A tyrosine on a β-strand, beside a valine and near an acidic loop, marked the site on this target, a PadR family transcriptional regulator from Micromonosporaceae. The binder was a nanobody, numbered sequentially along its chain. All structures here were modelled, and every verdict on binding came from a predicted interface score, not a measurement.

Target sequence, possibly a single domain: MDTTQLLKGVLDLACLAALRDEDGYGYDILRRLRMSGLTEVGDASVYGTLRRLFNAGLLTTYVVPSDEGPHRKYYALNTAGRAELQRSGKIWHGFASTMDDLLRERETA

Starting nanobody: EVQLVESGGGLVQPGGSLRLSCAASGFTFSDGGMSWVRQAPGKGLEWVSYIFRSGKRANYADSVKGRFTISRDNSKNTLYLQMNSLRAEDTASYYCARYNVDIGLLDVWGQGTLVTVSS

Backbone model:
Amino acid sequence: MDTTQLLKGVLDLACLAALRDEDGYGYDILRRLRMSGLTEVGDASVYGTLRRLFNAGLLTTYVVPSDEGPHRKYYALNTAGRAELQRSGKIWHGFASTMDDLLRERETA
Amino acid sequence: EVQLVESGGGLVQPGGSLRLSCAASGFTFSDGGMSWVRQAPGKGLEWVSYIFRSGKRANYADSVKGRFTISRDNSKNTLYLQMNSLRAEDTASYYCARYNVDIGLLDVWGQGTLVTVSS
Repeated sequence: MDTTQLLKGVLDLACLAALRDEDGYGYDILRRLRMSGLTEVGDASVYGTLRRLFNAGLLTTYVVPSDEGPHRKYYALNTAGRAELQRSGKIWHGFASTMDDLLRERETA
Repeated sequence: EVQLVESGGGLVQPGGSLRLSCAASGFTFSDGGMSWVRQAPGKGLEWVSYIFRSGKRANYADSVKGRFTISRDNSKNTLYLQMNSLRAEDTASYYCARYNVDIGLLDVWGQGTLVTVSS
């Protein structure tokens, strides 16, 4: 099992987390994920995830005029998206704690 | 109650500087971006600048780029516009506006502060 397979289970949460501190367009979010260590994440996966999250009512989009280059479609967490990030983050922490316990080498008598 | 209150407008000579402030209350300021929009006497609204919710990124209209700087202090719930090298065409009422993340639009506006650039 590689990082790509692990990512399939958590990409929604990862994209929500990438928007926690700042709005972004699709390439911003991809770049933030890769800089955080998810270096195998691809463009299509991120854009597909953003579309799914938007359709689920967790994101808002907007366009900001640019002084140079193309106008970009930015994604932002709305109120529901921030709530979902918090809820799913708690679930992840519980899951990660359980997996850490399962993977920890135990002493035996 | 959601409110935005602008201040810092006044009369200034061409080439001068002014700093506008916008005090926000009644909502979580750091949840969304903010804009400055201006209206010259007898004209329509002109977007001036947008700042993202973190305060680390901003966009400007071509007409003010290099002369104006938008900033925000999320700990003080305050938005700023530093205006340098002012010109007669910058004369306008300046409004701050909240970007509402739930509906995707500028939904709350201040009452405006008048900036007059004249010899």

The first step, Y50R in CDR2, was predicted to diminish binding. The tyrosine had lain against target Y62 and V64 and hydrogen-bonded to Y62. Arginine gave no reliable pose, perhaps because a flexible, charged chain suited that nonpolar patch poorly.

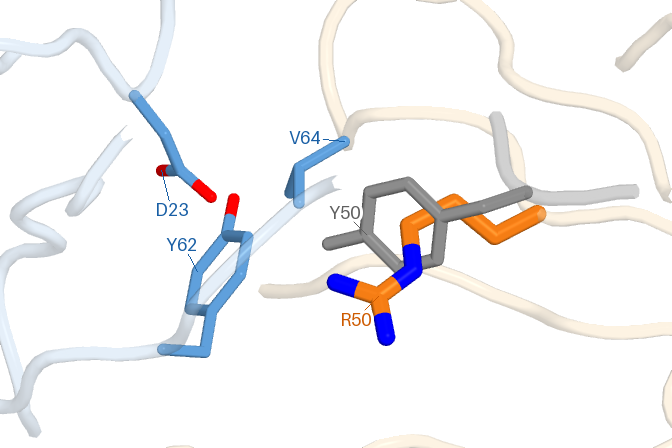
Y50R near target Y62 and V64, with the old side chain gray, the new one orange and target residues blue. These views use one predicted model apiece and draw its polar contacts as dashes; a bond that most other predictions lack is treated as absent in the text.

With F52I, also in CDR2, predicted affinity was far lower. The phenylalanine had touched target E22, Y62, V64 and Y74, and the isoleucine variant could not be placed with confidence. A shorter, branched side chain probably could not span that surface.

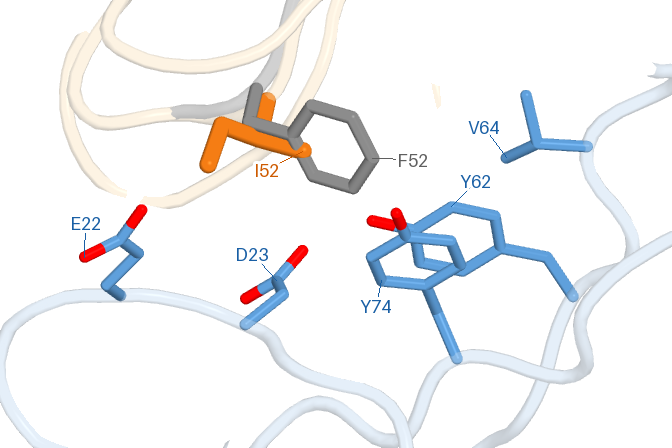
F52I among target E22, Y62, V64 and Y74.

D31R in CDR1, paired with Y50F, came out ahead in the prediction and became the current lead. Position 31 exchanged a salt bridge with target R82 for packing against a like charge. F50 lost the hydrogen bond to target Y62 but still covered Y62 and V64. These contacts did not explain the gain, and neither mutation could be credited alone.

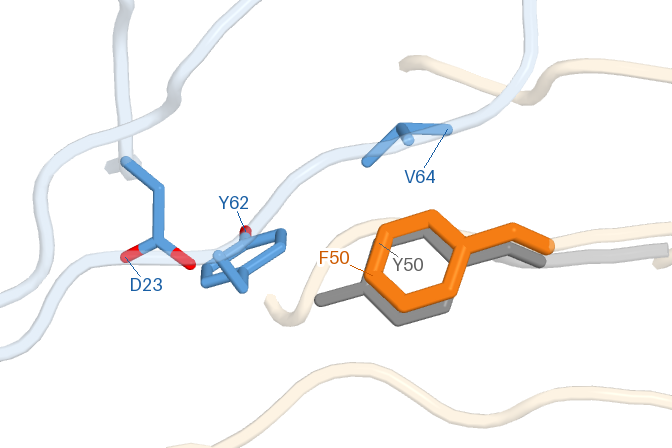
Y50F beside target Y62 and V64.

D102I in CDR3 was computed to be unfavorable. The aspartate had hydrogen-bonded to both the side chain and backbone of target T79, which an isoleucine side chain cannot do, and I102 found no lasting contact. Binder F50 and F52 also slipped off target Y62, despite some new packing elsewhere.

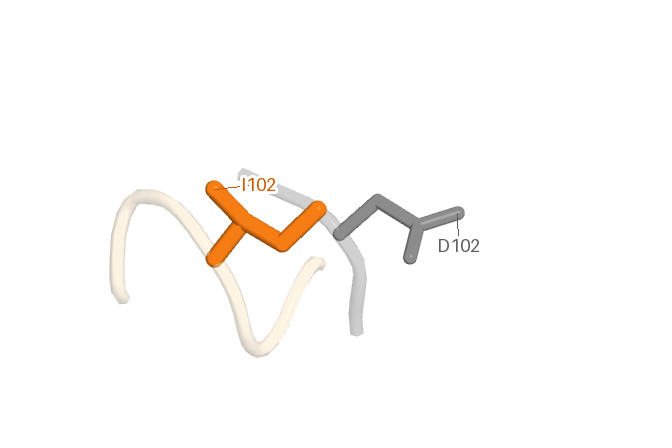
D102I, with the old binder laid onto the new pose.

The next step combined F50M with D102Y and was far inferior by the score. It removed both the ring against target Y62 and V64 and the carboxylate at target T79. No dependable pose remained to show which loss mattered more.

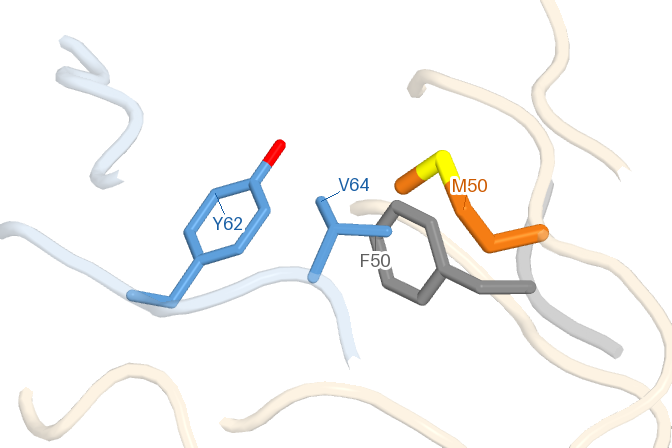
F50M with target Y62 and V64.

For D102M, predicted affinity was lower. Like isoleucine, methionine gave up the bonds to target T79 and settled on no partner, and the two CDR2 rings again left target Y62. New hydrogen bonds to the backbone of target V63 and D67 did not compensate. The aspartate seemed to help hold the whole pose in register.

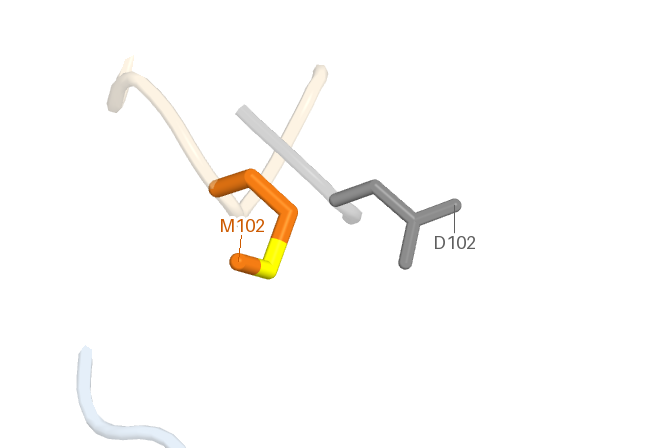
D102M, with the old binder superimposed on the new pose.

Together, F52W and D102N came out behind in the prediction. One enlarged the ring next to target Y62, V64 and Y74, while the other neutralized the partner of target T79. Crowding or weaker hydrogen bonds could have been responsible, but the pose was too uncertain to tell.

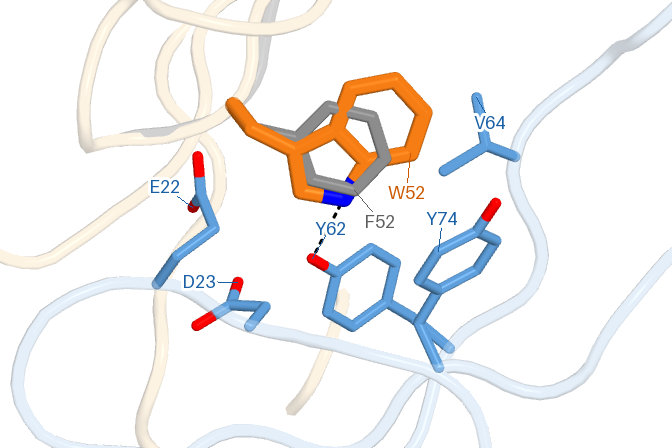
F52W amid target E22, Y62, V64 and Y74.

R57Y in CDR2 with G104D in CDR3 was predicted to diminish binding. R57 had formed a salt bridge with target D28, albeit close to the positive R32, whereas tyrosine rested on target E22. G104 had only grazed target T60 and T61, and aspartate packed against T60. The lost bridge was a plausible cause, though added acid on an acidic site may have contributed.

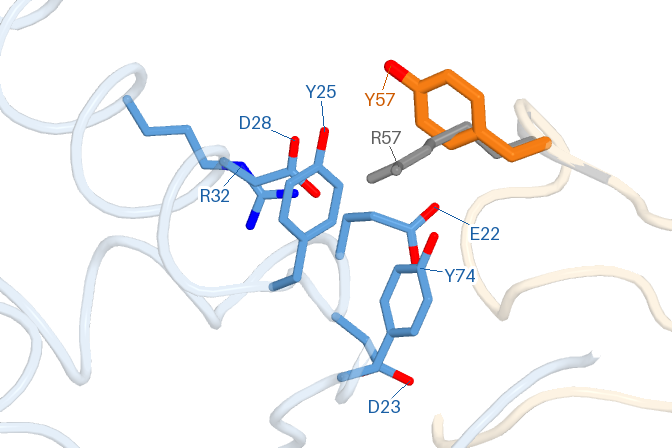
R57Y near target E22, D28 and R32.

F52M was inferior to the current lead by the score. Of the phenylalanine's four target partners, methionine kept only Y74, and binder N59 lost its hydrogen bond to the backbone of target P65. Considered alongside isoleucine, this suggested that position 52 needed a flat ring as well as hydrophobicity.

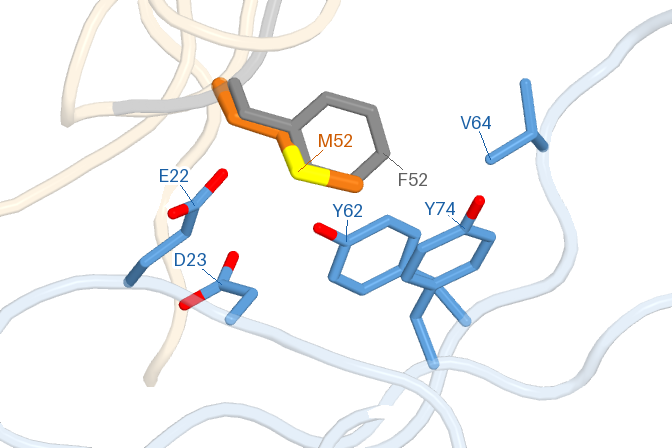
F52M with target E22, Y62, V64 and Y74.

Combining N59I in CDR2 with Y99E in CDR3 was computed to be highly unfavorable. N59 had touched target V64 and bonded to the P65 backbone. In the current lead, Y99 lay on target Y62 and bonded to the T61 backbone. The variant had no trustworthy pose, and either a branched group at 59 or a charge against Y62 might have been the reason.

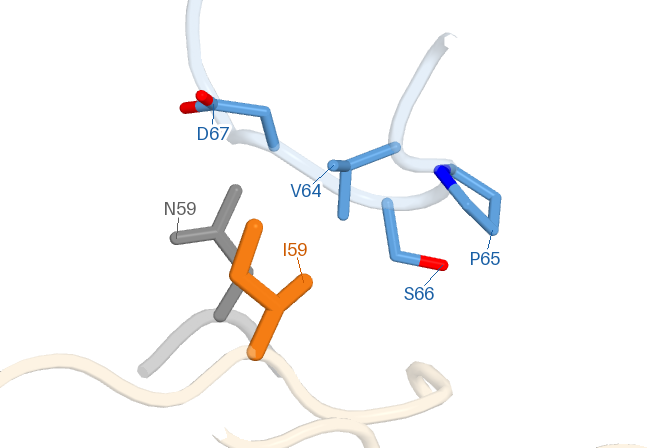
N59I alongside target V64, P65, S66 and D67.

F50A fell far behind in the prediction. Cutting the ring back to a methyl group presumably left a gap over target Y62 and V64, and the model could no longer seat the binder confidently.

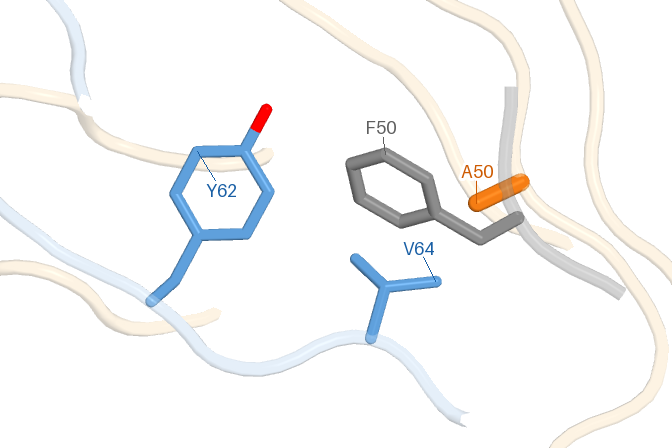
F50A opposite target Y62 and V64.

N59A was predicted to boost binding and became the current lead. Alanine gave up the hydrogen bond to the target P65 backbone and only brushed V64 and P65, while binder V101 gained packing on target N78. That bond was evidently dispensable, and a smaller side chain may have let the binder settle more comfortably.

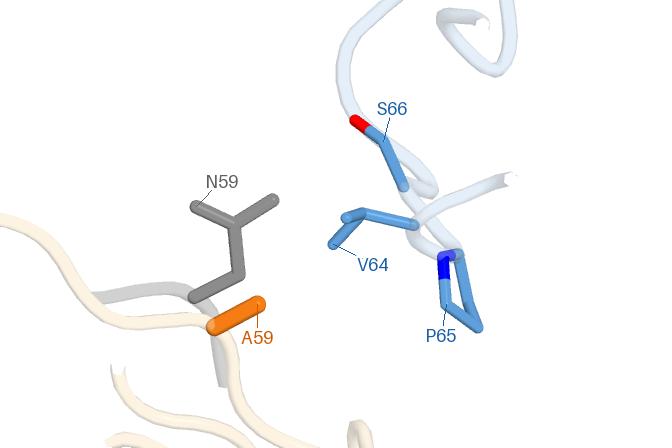
N59A next to target V64, P65 and S66.

With R31Y and the CDR2 mutation R53S, predicted affinity was much lower. Y31 still packed on target R82, now without charge repulsion. R53 had hydrogen-bonded to the backbone of target L19 and R20, lain along D21 to D23 and formed a salt bridge with D23, but serine scarcely reached that loop. Binder Y99 also lost its bond to target T61. Losing the arginine's network looked the likelier cause.

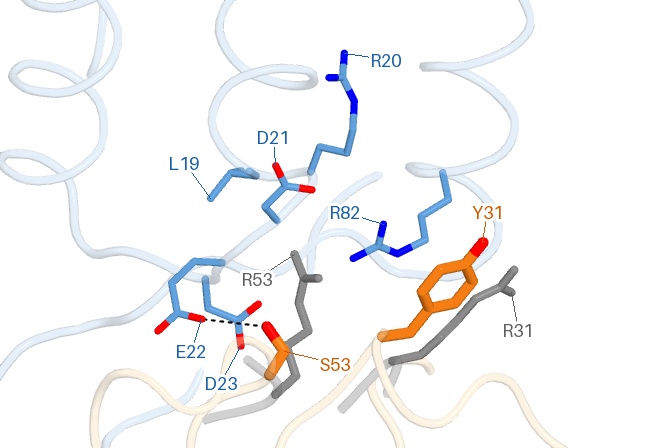
R53S and R31Y, with target L19 through D23 and R82.

S54R in CDR2 was predicted to diminish binding sharply. Serine had hydrogen-bonded to target E22. Arginine packed on target D21 and E22, formed a salt bridge with D21 and bonded to E22 through its own backbone. The richer contacts did not account for the drop, although bulk and charge next to binder R53 may have been costly.

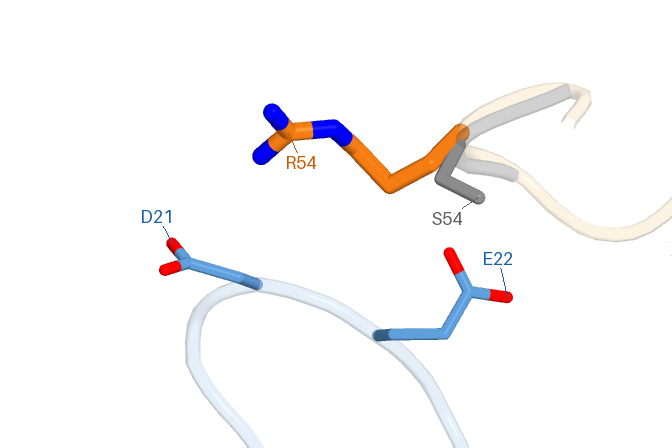
S54R beside target D21 and E22.

S54A together with D102P was far inferior by the score. The side chains that bonded to target E22 and T79 were both gone, and proline may also have constrained CDR3. With no credible pose, these effects could not be separated.

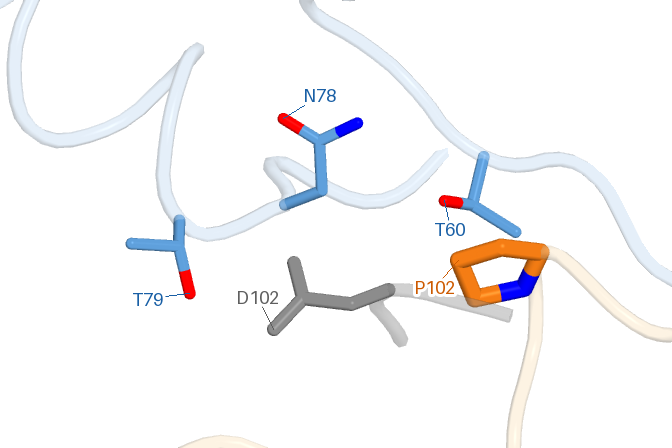
D102P near target T60, N78 and T79, with the variant laid onto the earlier design's pose.

R31Y with Y99M was computed to be favorable, and the pair entered the current lead. Tyrosine again offered target R82 a neutral ring in place of a like charge. M99 stayed on target Y62 but dropped the bond to the T61 backbone. Binder S54 gained packing on target E22 and the backbone of binder D102 bonded to target T60, while binder V101 left target N78. Neither mutation was isolated, but the result pointed further to R53S as the problem in the earlier R31Y pairing.

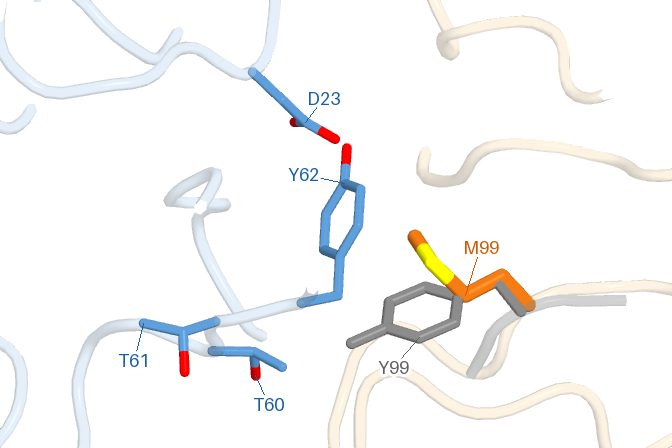
Y99M with target T60, T61 and Y62.

F50I plus G104R came out far behind in the prediction. Isoleucine replaced the ring on target Y62 and V64, and a long cation replaced a glycine that had only skimmed target T60 to Y62. No convincing pose emerged, so poorer packing and crowding were both possible explanations.

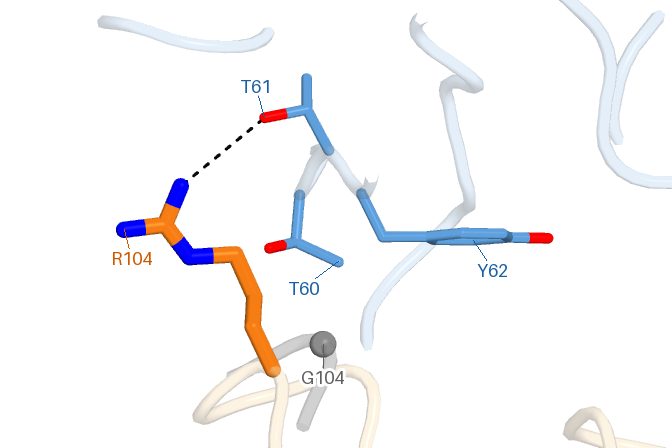
G104R near target T60, T61 and Y62.

The best design overall carried D31Y, Y50F, N59A and Y99M. It was far superior to the start by the score, and its predicted interface was moderately confident.

Final nanobody: EVQLVESGGGLVQPGGSLRLSCAASGFTFSYGGMSWVRQAPGKGLEWVSFIFRSGKRAAYADSVKGRFTISRDNSKNTLYLQMNSLRAEDTASYYCARMNVDIGLLDVWGQGTLVTVSS

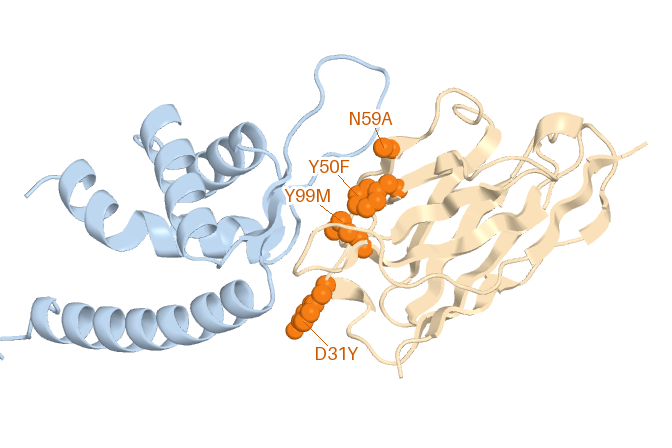
The whole final complex, with the target pale blue, the binder pale orange and side chains that differ from the start as orange spheres.

The predictions favored a nonpolar center over target Y62, V64 and Y74, supplied by binder F50 and F52 with M99 alongside, while framework W47 rested on target P65. Around it, they favored the long, positive R53 at target L19 to D23, a small hydrogen-bonding serine at 54 for target E22, and aspartate at 102 for target T79. Alanine was preferred to asparagine at 59. The evidence for R57 at target D28, Y31 at target R82 and glycine at 104 was weaker, since it came only from paired mutations. The changes to avoid, by prediction, were removing the ring at 50 or 52, putting a hydrophobic residue at 102, shortening R53, and placing arginine at 54, even though it made a new salt bridge.